# Nanobody design against a Sanguibacter tautomerase

The target is a tautomerase enzyme from Sanguibacter.

Target sequence: MGQLIVHGRRSQWLDQRTELSDVLHEALVDAWQYPVEKRFQRFVWLDDDDLVAPQRGPRYLVVQVVAFAGRSQPARRELIRQLYVRVCGRFDLPLDDLEIVIIESPRDSWGIRGVSGDELTLGYTVDL

Starting nanobody, numbered sequentially: QVQLQESGGGLVQAGGSLRLSCAASGFTSDDNYDGWYRQAPGKEREFVAWISVNGKTDYADSVKGRFTISRDNAKNTVYLQMNSLKPEDTAVYYCARIEFTRRGGRQYWGQGTQVTVSS

A model of the two together, with the target as the first chain:
């Protein structure tokens, strides 16, 4: 499972959400060989006063990747690097204006399709 | 001292081709992403293409199918093959590198090379 939660200023990003969605998914598909059809993303657009980051620019983004545990450190590094290159490149975003966290949880701590995640058979590889 | 040096720009008729080169020197890390950006007069700089050290690539929609990025690691050189050029491809083309280091990521730029596509 790979769910993205994206925080940014509504005033800066609302009109670019569709392209940002595509760019983020391309990174996940490429870095983790993630199934192209499994796009799960939430965009949490904040009013300017609700995002406090005075040492960052106005287009500052935080990307949280909530995923099954089990991917190697090189696999996690590759996703982080691809997110930086693709997002910062496509949107001309300074590297300091993107922060990324991968939040891993064991499969048996997920509820998916009405069952515990350990009860599922997956059609893709997690342990990259 | 690190350097990125572009070459291969020039004047070309629409439908023609050019090959840009970007020679990298002075870098000590092999963990790099290289790319091409372009800037037309009065416009913001825009992404064209990138390539990772392991050869993964990405392209702006406006150039897909016409431009190809490649790398010769032995020469520390990145190329942009530009085919089927259009007048709207006219811009200064910049080579860029993101170097991943233990102190953080650093982005470097070349001086740029002019590409002019006449109709």
């Amino acid at each position: 499972m790979g769910q993205l939660i994206v925080h940014g200023r509504r005033s800066q990003w609302l009109d670019q959400r569709t392209e940002l969605s595509d760019v983020l998914h391309e990174a996940l598909v490429d870095a983790w060989q993630y199934p192209v059809e499994k796009r799960f993303q939430r965009f949490v657009w904040l009013d300017d006063d609700d995002l406090v980051a005075p040492q960052r620019g106005p287009r500052y983004l935080v990307v949280q990747v909530v995923a099954f545990a089990g991917r190697s450190q090189p696999a996690r590094r590759e996703l982080i690097r691809q997110l930086y290159v693709r997002v910062c490149g496509r949107f001309d975003l300074p590297l300091d204006d993107l922060e990324i966290v991968i939040i891993e949880s064991p499969r048996d701590s997920w509820g998916i399709r009405g069952v515990s995640g350990d009860e599922l058979t997956l059609g893709y590889t997690v342990d990259l | 001292q690190v350097q990125l040096q572009e070459s291969g720009g020039g004047l070309v008729q629409a439908g023609g081709s050019l090959r840009l080169s970007c020679a990298a020197s002075g870098f000590t890390s092999d963990d790099n992403y290289d790319g091409w950006y372009r800037q037309a007069p009065g416009k913001e700089r825009e992404f064209v293409a990138w390539i990772s050290v392991n050869g993964k690539t990405d392209y702006a929609d406006s150039v897909k199918g016409r431009f190809t990025i490649s790398r010769d690691n032995a020469k520390n050189t990145v190329y942009l093959q530009m085919n089927s050029l259009k007048p709207e491809d006219t811009a200064v083309y910049y080579c860029a590198r993101i170097e991943f280091t233990r102190r953080g990521g650093r982005q470097y730029w070349g001086q740029g090379t002019q590409v002019t596509v006449s109709s």

All structures and binding outcomes here are computed predictions, not measurements.

## CDR2 and the target's helical face

Q: Is Y59W, in the binder's CDR2, predicted to strengthen binding?

A: No, predicted binding stays roughly where it was. Tyrosine and tryptophan both only graze target Arg90, so the larger ring seems to add little. The starting sequence remains the template, the best design so far.

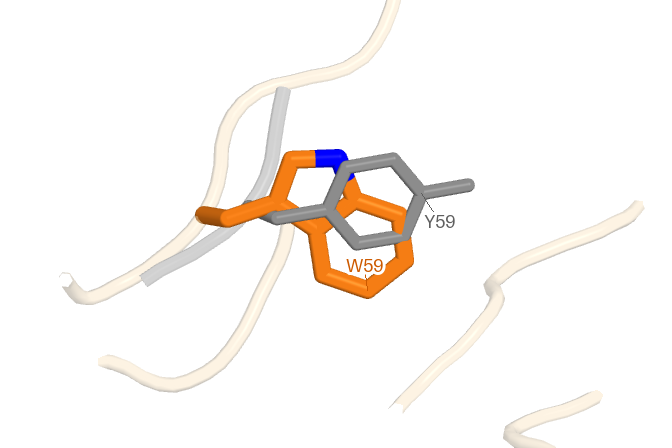
Y59W, with the old side chain gray and the new one orange; target residues, blue in close-ups, are too distant to draw here. Dashes in these pictures mark polar contacts in a single prediction; the text goes by what most predictions agree on, which may be fewer bonds.

Q: What is the predicted effect of S52L in CDR2?

A: Improvement. Ser52 has no steady partner, whereas leucine rests against target Gln82 and Val85, probably burying nonpolar surface. The binder also shifts: its Asn54 hydrogen-bonds to target Asp30 and its Phe100 meets target Tyr84, while its Lys56 and Asp58 lose salt bridges to target Glu78 and Arg86. S52L joins the template.

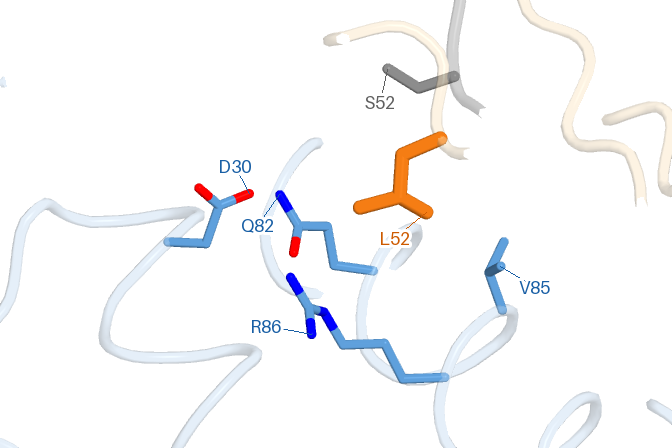
S52L with target Asp30, Gln82, Val85 and Arg86.

## Around target Val85 and Leu95

Q: How does G105V, in CDR3, compare with the template in predicted affinity?

A: It matches the template closely and is not kept. Valine settles against target Leu95, which glycine only brushed, but binder Ile98 loses its own contact with that leucine. The gains and losses may cancel.

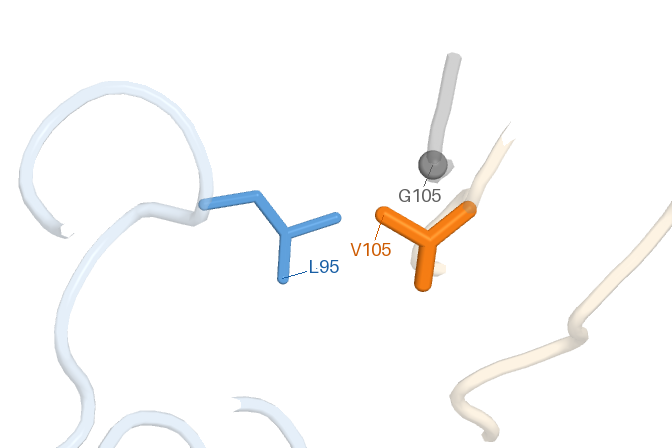
G105V with target Leu95.

Q: Does Y33W, in CDR1, tighten the modelled binding?

A: No, it weakens it, and Tyr33 stays. Tryptophan keeps the contact with target Val85 and reaches Gly89, but binder Phe47 and Trp50 lose that glycine, and binder Asp31 stops packing against target Arg81. The bigger ring may crowd its neighbours.

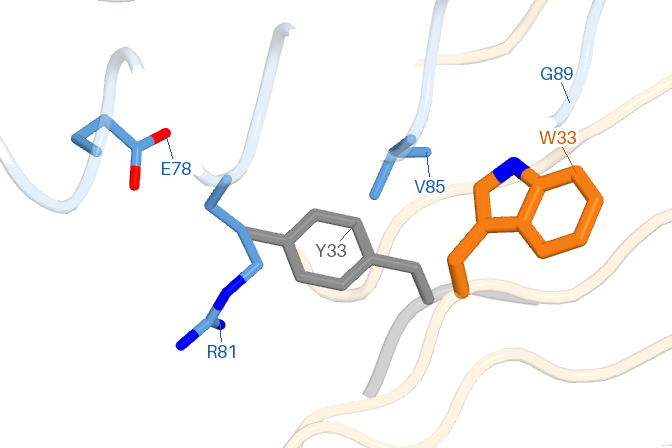
Y33W with target Glu78, Arg81, Val85 and Gly89.

Q: Which word describes the computed effect of I98T in CDR3?

A: Improvement. Isoleucine touches target Val85 and Leu95, while the smaller, more polar threonine keeps only Leu95. Other contacts also disappear, including binder Asn54's hydrogen bond to target Asp30, so the contacts do not explain the gain. The template now carries S52L and I98T.

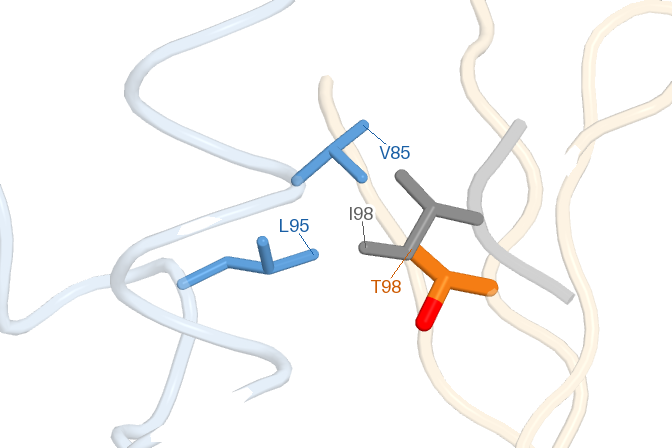
I98T with target Val85 and Leu95.

Q: How does T98A, at the same position, compare in expected affinity?

A: It falls short of the template. Alanine loses threonine's contact with target Leu95, and binder Asp61 loses its salt bridge to target Arg90. A lone methyl group is probably too short to reach the leucine. Thr98 stays.

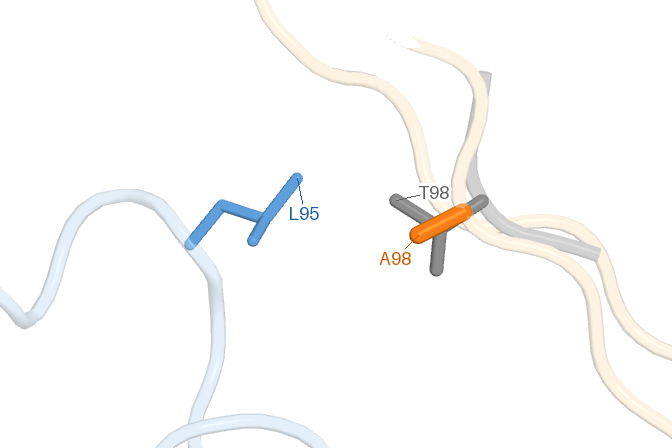
T98A with target Leu95.

Q: Is F100Y, in CDR3, predicted to make the binder stick better?

A: No, predicted binding is far worse. Phe100 lies against target Arg81, but the tyrosine design yields no reliable complex, so its contacts cannot be read. The added hydroxyl may be hard to accommodate. Phe100 stays.

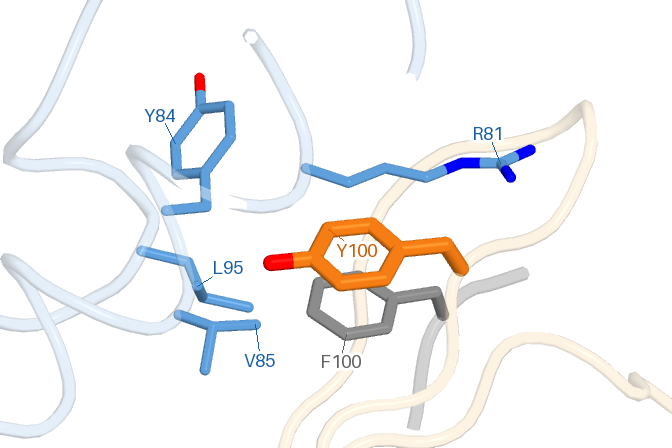
F100Y with target Arg81, Tyr84, Val85 and Leu95.

Q: In brief, what is the modelled consequence of L52G in CDR2?

A: A steep decline. Without a side chain, position 52 loses target Val85 and the binder shifts. Its Tyr33 picks up target Glu78 and Arg81, while its Tyr37 loses a hydrogen bond to the backbone of target Gly89. Leucine, which appears to hold the binder in position, is retained.

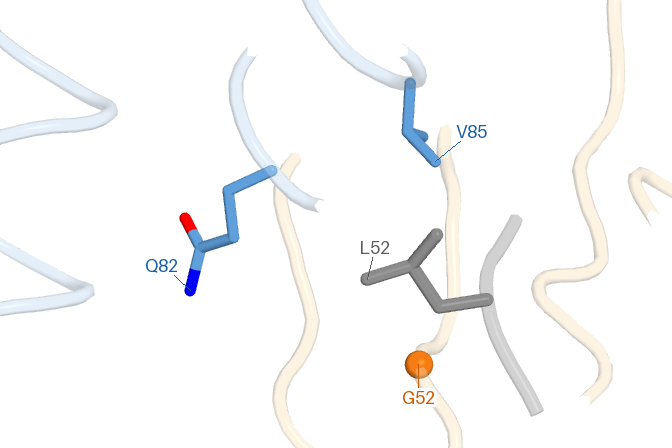
L52G with target Gln82 and Val85.

## CDR3 beside the target's loop

Q: Where does R106I stand against the template in predicted affinity?

A: It falls short and is dropped. Both side chains only skim target Leu95, so the hydrophobic replacement gains no packing. Binder Asp61 loses its salt bridge to target Arg90, which may contribute, though the local contacts offer no explanation.

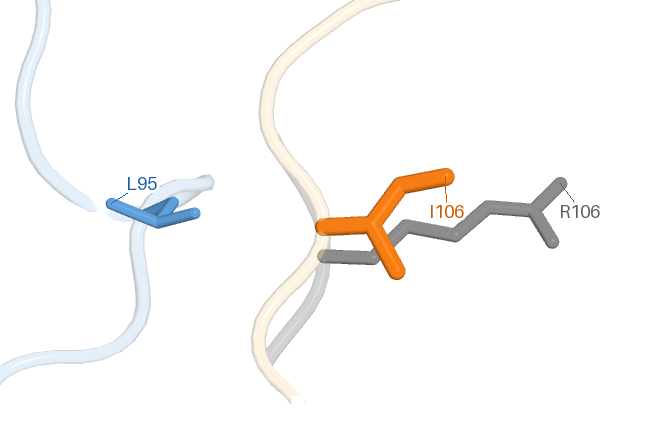
R106I with target Leu95.

Q: Does G105S improve the computed binding?

A: No, it makes it far worse, and Gly105 stays. Glycine makes only glancing contact with target Leu95, and the serine design cannot be placed on the target with confidence. The contacts leave the cause open.

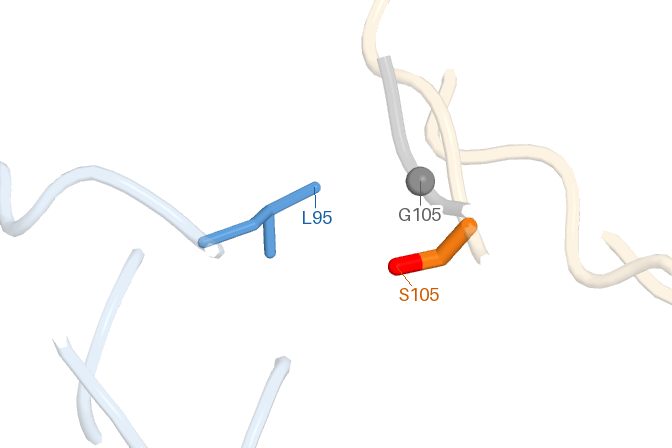
G105S with target Leu95.

Q: What verdict sums up the predicted effect of Q107R?

A: Improvement. Gln107 has no lasting contact, but arginine hydrogen-bonds to the backbone of target Cys88 and lies along Leu95. Its long aliphatic stem and hydrogen-donating tip plausibly suit these two jobs. Binder Tyr33 also gains a hydrogen bond to the backbone of target Val85. Q107R joins S52L and I98T in the template.

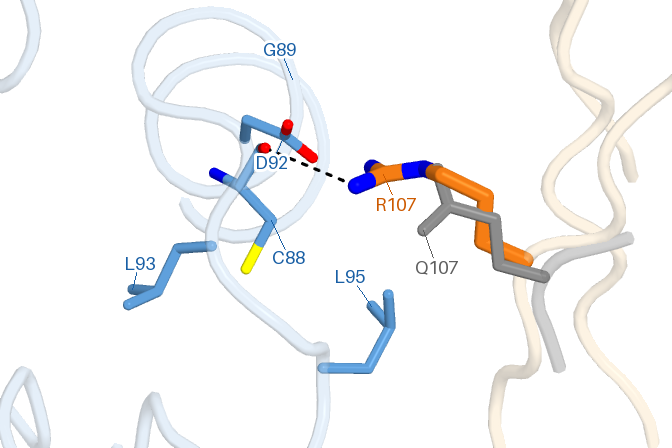
Q107R with target Cys88, Gly89, Asp92, Leu93 and Leu95.

Q: With binder Arg107 in place, how does G105S compare in predicted affinity?

A: It falls short of the template and is set aside. Serine, like glycine, hardly reaches target Leu95. Since valine was tolerated on an earlier template, size alone is an unlikely cause. An unpartnered hydroxyl could be costly, but the contacts do not settle this.

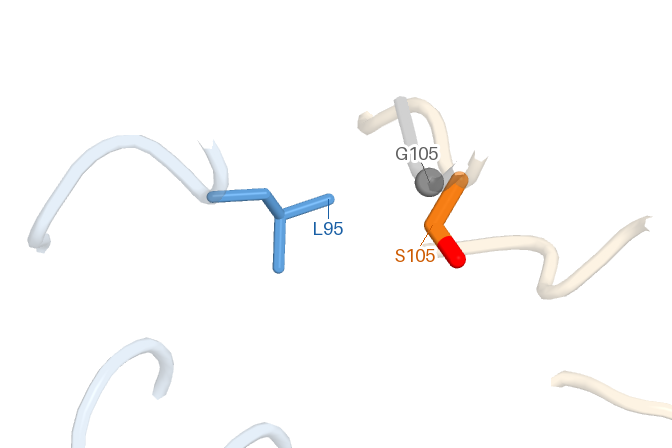
G105S with target Leu95.

## Along the helices, near target Arg81 to Arg90

Q: Is D58Y, in CDR2, expected to give a firmer hold?

A: No, predicted binding is far worse. Asp58 forms a salt bridge with target Arg90, although it also sits near the like-charged target Glu26. The tyrosine design has no trustworthy binding pose. Lost charge pairing or added bulk may outweigh any relief from repulsion. Asp58 stays.

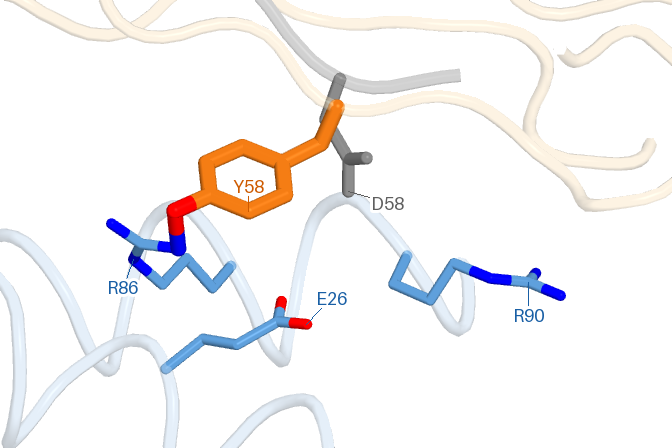
D58Y with target Glu26, Arg86 and Arg90.

Q: Briefly, what is the computed effect of L52S, which restores the starting residue?

A: A large decline, so Leu52 stays. Serine loses target Val85 and the binder moves, as it does with glycine. Binder Tyr33 and Tyr37 lose their hydrogen bonds to the target backbone at Val85 and Gly89. Both small replacements point to a need for nonpolar bulk here.

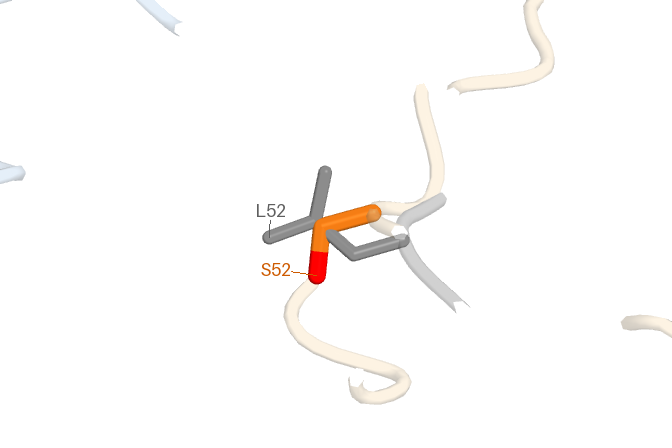
L52S, with the old binder laid onto the new pose and no target residue near enough to draw.

Q: How does F100Y compare in predicted affinity now that the template has Arg107?

A: It falls short and is not kept. Tyrosine rests on target Arg81 as phenylalanine does, but binder Thr98 loses target Leu95, and binder Tyr33 loses its bond to the backbone of target Val85. The hydroxyl seems to disturb nearby contacts without adding any.

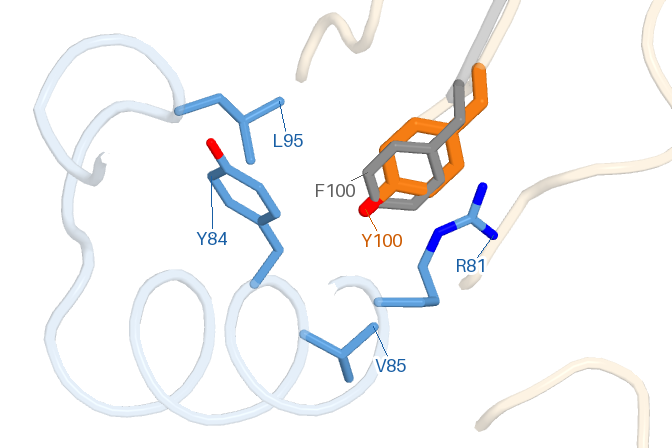
F100Y with target Arg81, Tyr84, Val85 and Leu95.

## CDR3 near target Cys88 and Leu95

Q: Does R107T strengthen the modelled binding?

A: No, it weakens it. Threonine, probably too short, loses the hydrogen bond to target Cys88 and only brushes Leu95. Binder Tyr33's hydrogen bond to target Val85 goes too. Arg107 stays.

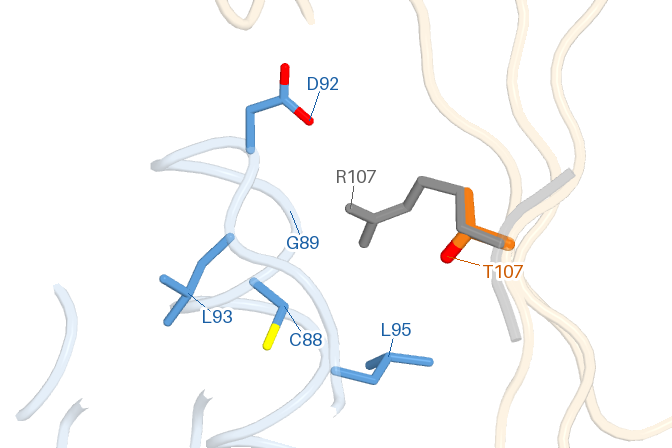
R107T with target Cys88, Gly89, Asp92, Leu93 and Leu95.

Q: What effect is predicted for R106E?

A: None. Arg106 scarcely meets target Leu95, and glutamate has no steady partner. Positive charge therefore seems unimportant here, and its loss is unlikely to explain the isoleucine result. The template is unchanged.

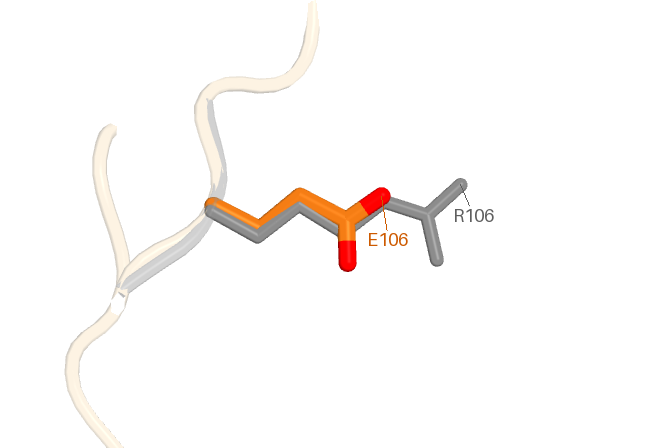
R106E, with no target residue close enough to draw.

Q: How does R107N measure up to the template in expected affinity?

A: It falls far short and is dropped. Asparagine still touches target Leu95 but loses the bond to Cys88. The binder shifts, and its Tyr33 and Tyr37 lose their hydrogen bonds to the target backbone. New ones from binder Asn54 and Lys56 to target Glu78 and Asp30 apparently do not compensate.

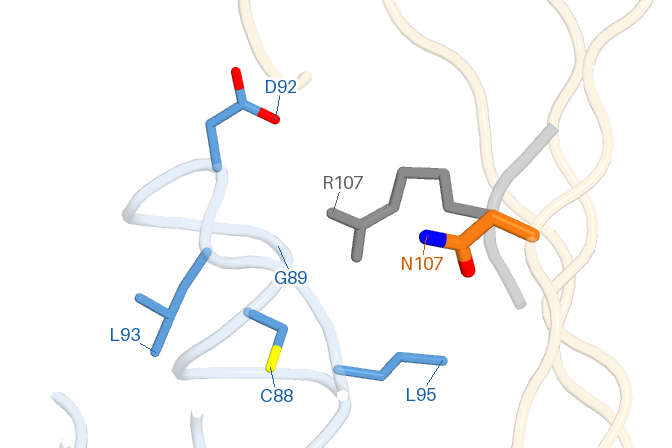
R107N with target Cys88, Gly89, Asp92, Leu93 and Leu95.

## The whole interface

The best design carries S52L, I98T and Q107R. It has a confidently modelled interface and is predicted to bind far better than the starting nanobody.

Final sequence: QVQLQESGGGLVQAGGSLRLSCAASGFTSDDNYDGWYRQAPGKEREFVAWILVNGKTDYADSVKGRFTISRDNAKNTVYLQMNSLKPEDTAVYYCARTEFTRRGGRRYWGQGTQVTVSS

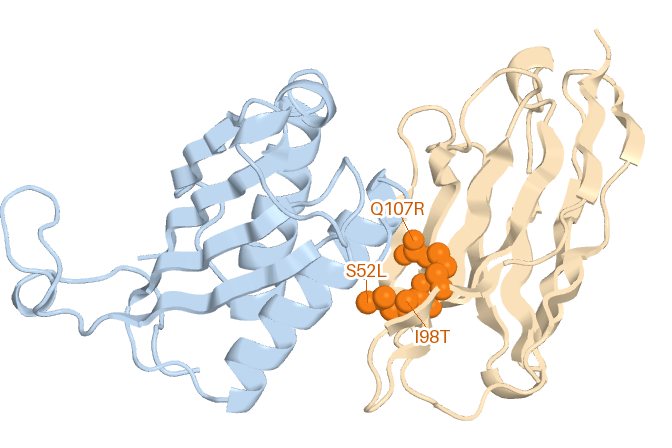
The final complex, with the target pale blue, the binder pale orange and the changed side chains as orange spheres.

The predictions favor a binder that covers the target from Arg81 to Leu95. At binder position 52 they favor a sizeable nonpolar side chain, leucine, against target Val85. At 107 they favor arginine, long enough to lie on target Leu95 while bonding to the Cys88 backbone. Threonine is preferred at 98 beside target Leu95, phenylalanine at 100 against target Arg81, and aspartate at 58 opposite target Arg90.

Binder Tyr33, Tyr37, Phe47 and Trp50 supply aromatic contacts across the site. Binder Asp31, Arg45, Lys56 and Asp61 form salt bridges with target Arg81, Asp92, Asp30 and Arg90, respectively. Of these supporting positions, only 33 is tested directly.

The predictions disfavor glycine or serine at 52, threonine or asparagine at 107, alanine at 98, tryptophan at 33, tyrosine at 58 or 100, serine at 105 and isoleucine at 106. No change tried at the peripheral positions 59, 105 and 106 improves predicted binding.